# Substitutions in a nanobody against the ATP synthase epsilon chain

The target was the ATP synthase epsilon chain from Eggerthellaceae.

Target sequence: MPKYRCVVAVPDRELYAGEVDYASIPGASGDYGVMSGHAGFVSMNRTGILSLWLDPQGAEKRQFLISGGVAQVIDDCLSVLPRFGIALDAIDAKAVETEAGKLREKIEQHAEAGSEADEAALQLDRDALAWCEEQLKAVRA

Starting nanobody, numbered sequentially: DVQLVESGGGLVQPGGSLRLSCAASESINPYDYMAWYRQGPGEQRELVAVIVSEKYKVYADSVKGRFTISRDNAKNMVYLLMSNLRPEDTAVYYCNRLEAEPWGQGTQVTVSS

Predicted complex (target, then binder):
């Protein structure tokens, strides 16, 4: 089984770039696999685990929690471009819980103030909190 | 809410070029993926291009190599540069955040001799 090029990136940084044997991707319509020679596609991601196999048997893997965005195969290159993503082994549950607490307070203060000028900022905080909750869910599993 | 207004459509001959613009009423969240969609007569709306960042952009197979998506966050703008246009590219083009509603009015592109 030939290797193929894979990139995993979020808007502000690259999480992975290299060759892989296989990828398991959490698609909006269900999990799916990609091998070398896969037909071109664009697919929406759901929240779930992206697994990259670094050998043909999947004995060595890189795993990421991802949420949102798209995945694309074009010219035998897989790009997984989630809105949020983190390597599973990089999740620090205590740091995430602290951040979630801060976000809950910010959202509560915003609701009490009734500021319409900050609606975009409020939505960003809500999205970040949901992402924190997904990370905590993943580590408890 | 951020309002998004498409413009730049028109009538163009096959092989021609057009640049579509998408103006946002306020700052676009830099973590929101911006996208162009299109809908031809009697067809479903289809994804044309997504911009994740200046480095990472996604295109439908039918437009790869001919269309370029870009964004200018300082100006609250998203663009679609279309070149080597074909009659099959005739559609109403819409700009939106990926997976978002509602949709704007769009801008009509007509490719015909």
């Amino acid at each position: 089984m030939p290797k193929y090029r894979c990139v995993v990136a979020v808007p502000d940084r690259e999480l992975y770039a290299g060759e892989v044997d296989y990828a398991s991707i959490p698609g909006a319509s269900g999990d799916y696999g990609v091998m070398s020679g896969h037909a071109g596609f664009v697919s929406m991601n759901r929240t779930g685990i992206l697994s990259l196999w670094l050998d043909p048997q999947g004995a060595e893997k890189r795993q990421f929690l991802i949420s949102g965005g798209v995945a694309q195969v074009i010219d035998d290159c897989l790009s997984v471009l989630p809105r949020f993503g983190i390597a599973l082994d990089a999740i620090d549950a205590k740091a995430v819980e602290t951040e979630a607490g801060k976000l809950r307070e910010k959202i509560e203060q915003h609701a009490e103030a009734g500021s319409e000028a900050d609606e975009a900022a409020l939505q960003l905080d809500r999205d970040a909190l949901a992402w924190c909750e997904e990370q905590l869910k993943a580590v408890r599993a | 809410d951020v309002q998004l207004v498409e413009s730049g459509g028109g009538l163009v001959q096959p092989g021609g070029s057009l640049r579509l613009s998408c103006a946002a009423s306020e700052s676009i969240n830099p973590y929101d993926y911006m996208a162009w969609y299109r809908q031809g007569p009697g067809e479903q709306r289809e994804l044309v291009a997504v911009i994740v960042s200046e480095k990472y952009k996604v295109y439908a197979d039918s437009v790869k190599g001919r269309f370029t998506i870009s964004r200018d966050n300082a100006k609250n703008m998203v663009y679609l540069l279309m070149s080597n246009l074909r009659p099959e590219d005739t559609a109403v083009y819409y700009c939106n955040r990926l997976e978002a509603e509602p949709w704007g009015q769009g801008t009509q592109v007509t490719v015909s001799s």

All structures and effects described here were predicted by computation, and none was measured.

## D32->Q/Y56->F/Y59->S

In the starting design, the first template, binder D32 formed a salt bridge with target R83. Binder Y56 lay against target V7, A9 and L81 and hydrogen-bonded to E14, while the Y59 backbone bonded to target Q72. Predicted affinity was much lower, and the candidate could not be placed reliably. Losing both the charge at 32 and the hydroxyl at 56 may have weakened its polar anchoring.

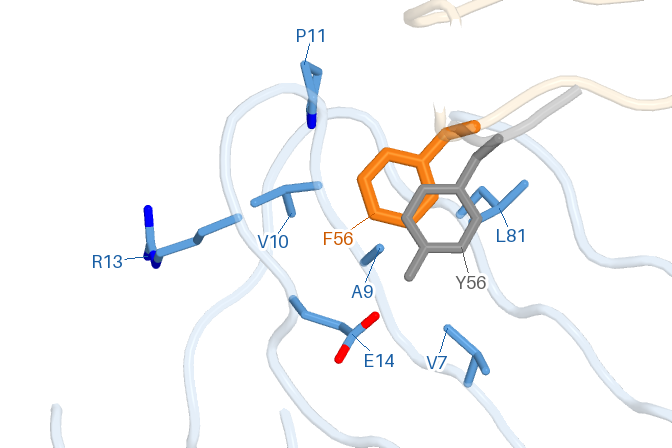
Y56->F laid onto the template's pose near target A9, E14 and L81, with the old side chain gray, the new one orange and target residues blue. Only one of the repeated predictions is pictured each time, with dashes for its possible hydrogen bonds; only those that persist from model to model count as bonds in the text.

## D32->R/E99->P

Binder D32 paired with target R83, and E99 in CDR3 rested on target M44. These substitutions gave a much lower predicted affinity and no dependable binding geometry. Arginine could have repelled R83, and proline could have distorted CDR3.

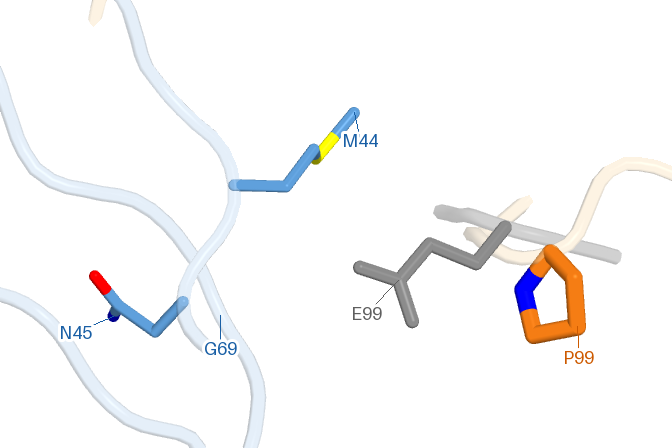
E99->P laid onto the template's pose near target M44, N45 and G69.

## V58->L/Y59->L/L98->I

Binder V58 touched target V42, V70 and Q72, beside the backbone bond from Y59. Binder L98 covered target M44, G69 and V70. Predicted affinity was lower, with an uncertain pose. All the new residues were hydrophobic, so a poor steric fit was a plausible cause.

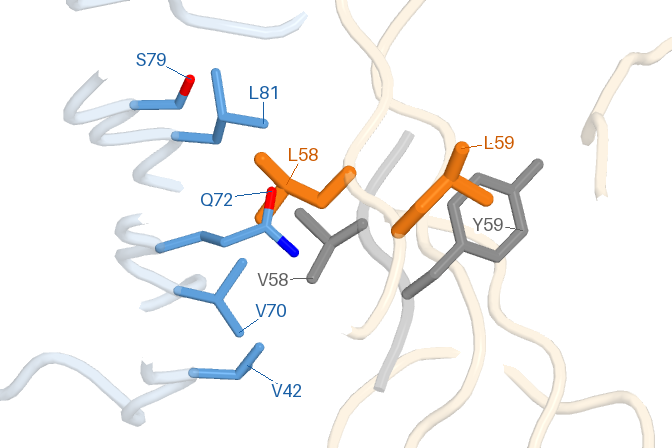
V58->L/Y59->L near target V42, V70 and Q72.

## V52->P/Y59->L/E99->D

Binder V52, Y59 and E99 met target L81, Q72 and M44, respectively. Predicted affinity was essentially unchanged, and the template stayed. Each replacement kept its contact. The backbone bond to Q72 evidently did not need tyrosine, which made Y59->L a less likely cause of the preceding loss.

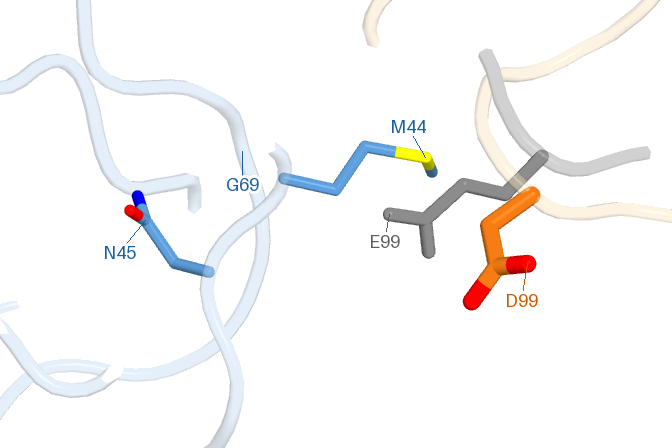
E99->D near target M44, N45 and G69.

## Y31->F/Y59->P/E99->F

Binder Y31 in CDR1 leaned on target P11 and D12, Y59 bonded to target Q72, and E99 touched target M44. The candidate had a much lower predicted affinity and no reliable pose. Proline lacks an amide hydrogen and may have disrupted the backbone pairing at 59, although the bulky F99 could also have interfered.

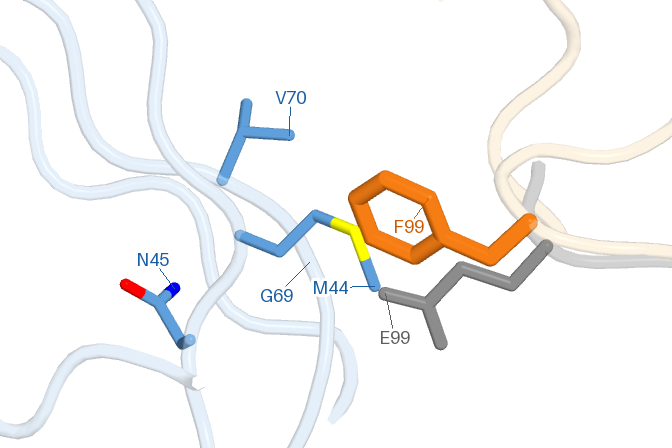
E99->F near target M44, G69 and V70.

## N29->A/Y31->F/E99->D

Binder N29 only grazed target R83 and L124, while Y31 met target P11 and D12, and E99 met M44. Predicted affinity stayed level, and the template was kept.

A29 made no stable contact, F31 moved to the target's helical A120 and L124, and D99 remained on M44. Binder D32 gained target P11 and Y33 bonded to the R83 backbone, but the salt bridges from binder D32 to R83 and binder K64 to D75 disappeared. Gains and losses apparently cancelled.

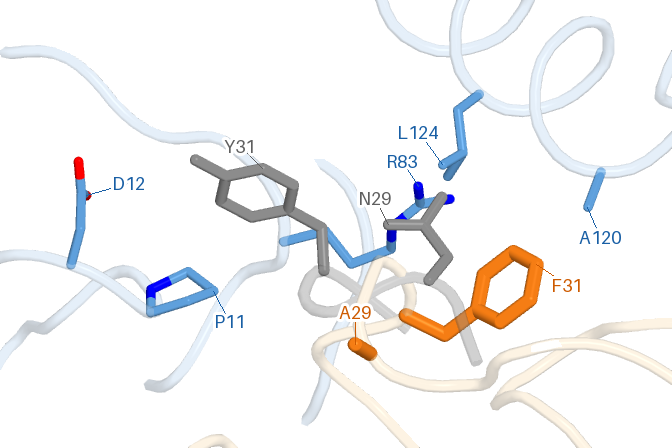
N29->A/Y31->F near target P11, R83, A120 and L124.

## D32->E/K55->R/Y59->I

Binder D32 and K55 formed salt bridges with target R83 and E14, respectively, and Y59 bonded to target Q72. There was no appreciable change in predicted affinity or reason to replace the template. These interactions all survived, as expected with charges conserved and the bond at 59 made by backbone. Binder V52 also reached target P11.

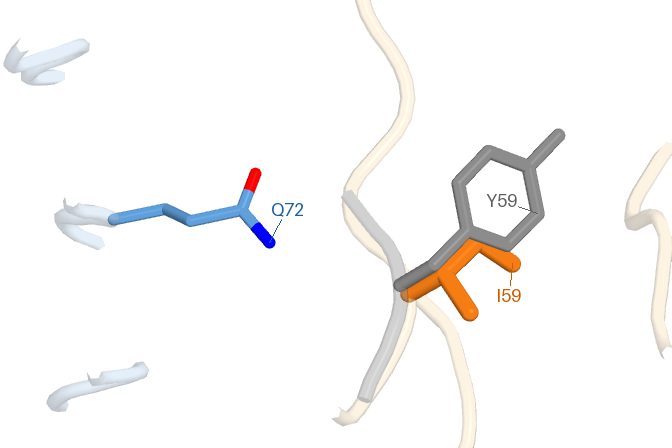
Y59->I beside target Q72.

## D32->N/Y33->F/E99->D

Binder Y33 sat among target P11, G69, L81, P82 and R83, hydrogen-bonding to the backbone of L81 and P82. Binder D32 paired with R83, and E99 touched M44. Predicted affinity was higher, and this candidate became the template.

F33 kept the ring contacts without the hydrogen bonds, N32 exchanged the salt bridge for contact with P11, and D99 stayed on M44. Binder P30 reached target L124 as Y31 left P11. Since D99 had appeared in neutral candidates, the gain more likely arose in CDR1, perhaps because less polar side chains cost less to bury.

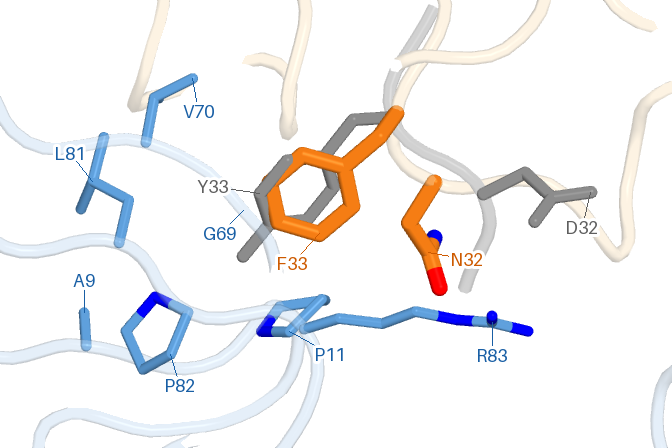
D32->N/Y33->F near target P11, L81, P82 and R83.

## P30->L/V58->A

Binder P30 touched target L124, and V58 in CDR2 lay against target V42, V70 and Q72. Predicted affinity was higher again, and both substitutions were carried forward.

L30 stayed on L124, while A58 retained only Q72. The binder's framework residues Y37 and L47 now reached target M44 and V42, though Y56 lost V7. Alanine may have let the nanobody settle closer to the target's strands, and leucine may have better suited the hydrophobic helix surface.

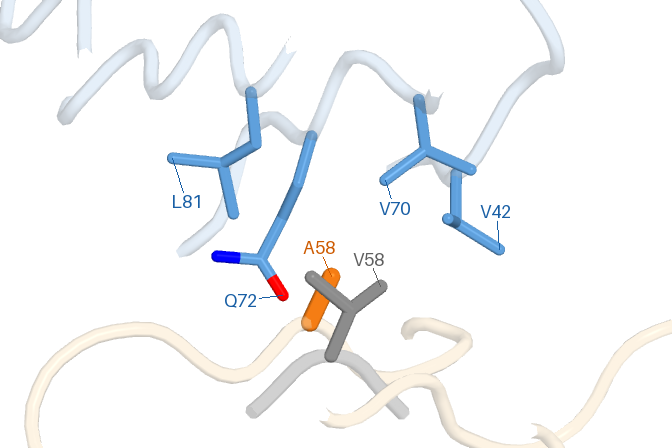
V58->A near target V42, V70 and Q72.

## Y56->S/K57->H/A58->L

Binder Y56 covered target A9 and L81 and bonded to E14. Binder K57 brushed Q72 and L81, and A58 touched Q72. The outcome was a much lower predicted affinity, without a trustworthy pose. Serine was probably too short to replace tyrosine, and leucine at 58 may again have crowded the interface.

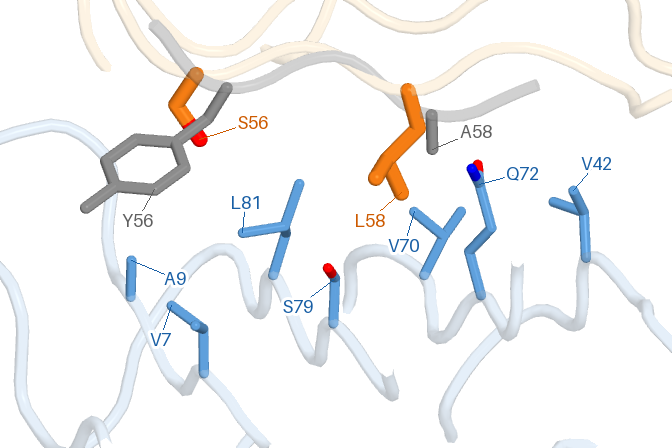
Y56->S/A58->L near target A9, V70, Q72 and L81.

## N32->E/Y56->N/Y59->F

Binder N32 rested on target P11, Y56 spanned target A9, L81 and E14, and Y59 bonded to target Q72. Predicted affinity was far lower.

E32 kept P11 and restored the R83 salt bridge, and F59 preserved the backbone bond. However, N56 lost E14 and only skimmed target A9, V10 and L81, while binder V52 left L81. The short side chain at 56 was therefore the likeliest cause.

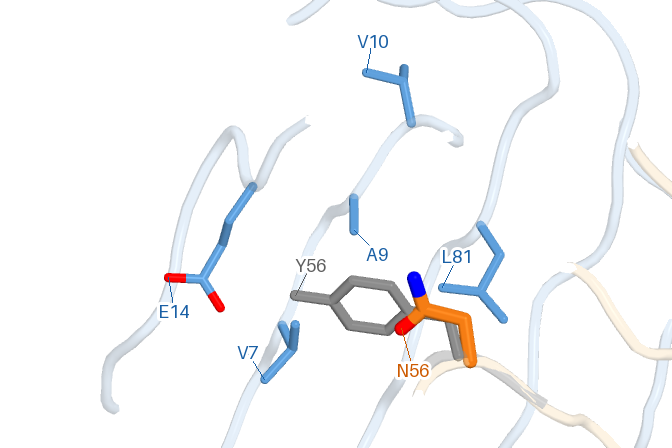
Y56->N near target A9, E14 and L81.

## Y56->R/K57->R/A100->G

Binder Y56 joined target A9 and L81 to a hydrogen bond with E14. Binder K57 made only marginal contact, and A100 had no steady partner. With a higher predicted affinity, the candidate became the new template.

R56 kept A9 and L81 and formed a salt bridge with E14, whereas R57 merely grazed target Q72 and G100 remained free. Arginine at 56 probably contributed most, its aliphatic stem covering the hydrophobic residues and its charged tip meeting the acid.

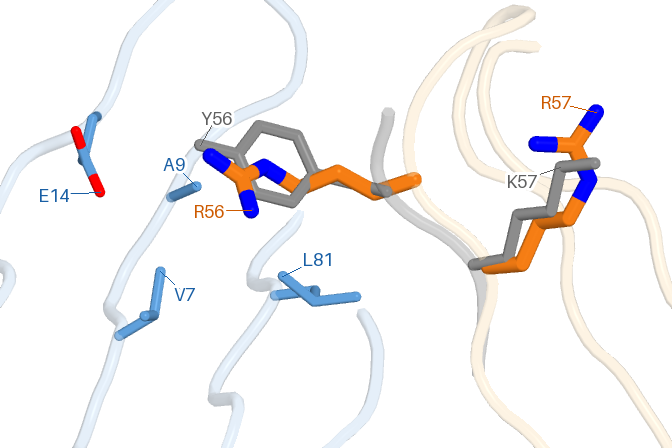
Y56->R/K57->R near target A9, E14 and L81.

## R56->I/A58->V

Binder R56 engaged target A9, L81 and E14, and A58 touched target Q72. This pair of substitutions left predicted affinity much lower.

I56 lost the salt bridge and scarcely reached L81. V58 regained V42 and V70, and binder L30 added target A120, but binder V50, V52 and D61 lost target V70, L81 and G40, respectively. Hydrophobicity alone seemed insufficient at 56, and valine may have held neighboring residues away.

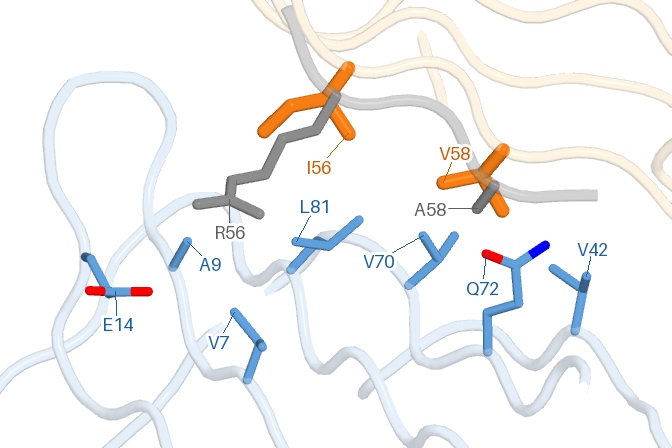
R56->I/A58->V near target E14, V42, V70 and L81.

## L30->F/F33->Y/L98->Y

Binder L30 met target L124, F33 occupied the site between target P11 and L81, and L98 covered target M44, G69 and V70. Predicted affinity was much lower, and the pose was unresolved. Tyrosine at 33 had been accommodated earlier, so the larger rings at 30 and 98 were the more likely obstacles.

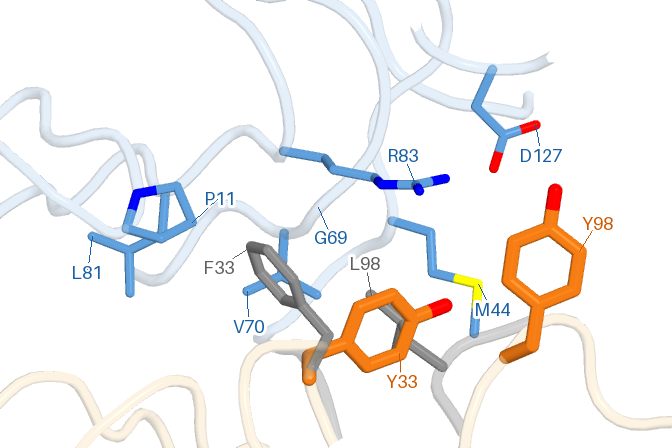
F33->Y/L98->Y laid onto the template's pose near target P11, M44, V70 and L81.

## Y31->M/R56->S

Binder Y31 by now only brushed target A120, while R56 held A9, L81 and E14. The candidate showed a far lower predicted affinity and no credible pose. Because Y31 was peripheral, the truncation at 56 probably mattered more.

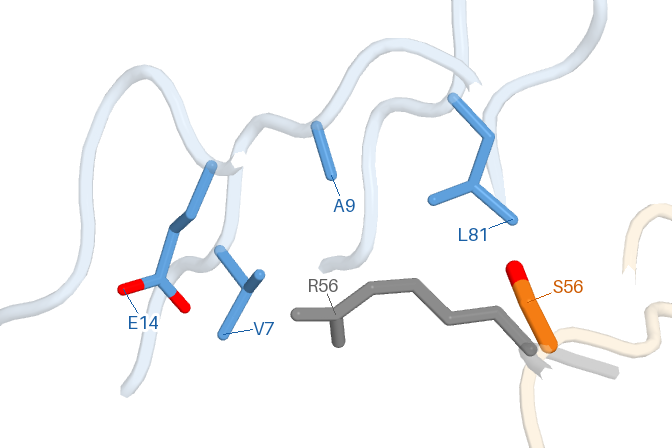
R56->S near target A9, E14 and L81.

## N32->Y/R57->P/Y59->N

Binder N32 touched target P11, R57 lay at the fringe of target Q72, and Y59 bonded to Q72. Predicted affinity was again much lower, with no reliable placement. Tyrosine may have crowded P11, or proline may have bent CDR2 beside R56, but no contacts were available to decide.

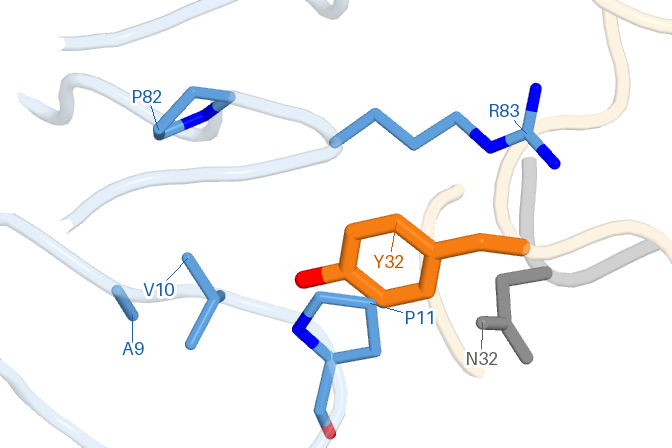
N32->Y near target P11, P82 and R83.

## A58->V/G100->A

Binder A58 touched target Q72, and G100 had no stable target contact. Reverting both gave a lower predicted affinity.

A100 remained free. V58 recovered V42 and V70, but binder V50, V52 and R56 lost target V70, L81 and A9, respectively. This recurring loss suggested that valine propped the surfaces apart, although an effect of position 100 on the loop could not be excluded.

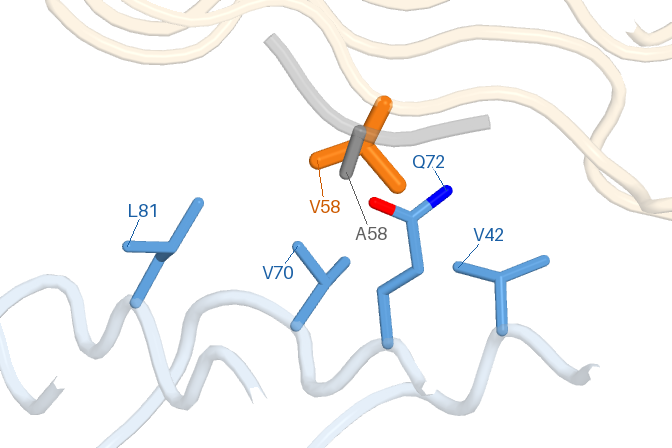
A58->V near target V42, V70 and Q72.

## The final design and the target's preferences

The best design was the template produced by Y56->R/K57->R/A100->G. It carried P30->L/D32->N/Y33->F/Y56->R/K57->R/V58->A/E99->D/A100->G, and its predicted affinity was much higher than the starting design's, with a confidently modelled interface.

Final sequence: DVQLVESGGGLVQPGGSLRLSCAASESINLYNFMAWYRQGPGEQRELVAVIVSEKRRAYADSVKGRFTISRDNAKNMVYLLMSNLRPEDTAVYYCNRLDGEPWGQGTQVTVSS

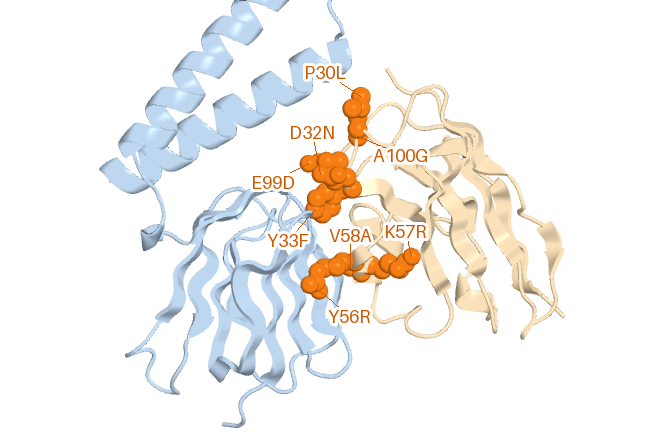
The whole final complex, with the target pale blue, the binder pale orange and side chains that differ from the start as orange spheres.

Although substitutions were always tested in combination, the predictions favored a consistent pattern. Binder position 56 called for a long side chain able to cover target A9 and L81 and bond to E14, preferably arginine. Position 58 favored alanine, apparently allowing binder Y37, L47 and V50 to reach target M44, V42 and V70. The best design placed phenylalanine at 33 between target P11 and L81, asparagine at 32 against P11, and leucines at 30 and 98 against L124 and the M44 patch. It also kept the salt bridge from binder K64 to target D75 and the backbone bond from 59 to Q72, which tolerated leucine or isoleucine.

The predictions disfavored candidates with short or purely hydrophobic residues at 56, larger residues at 58 or 98, or proline at 57, 59 or 99. The salt bridge to target R83 appeared dispensable.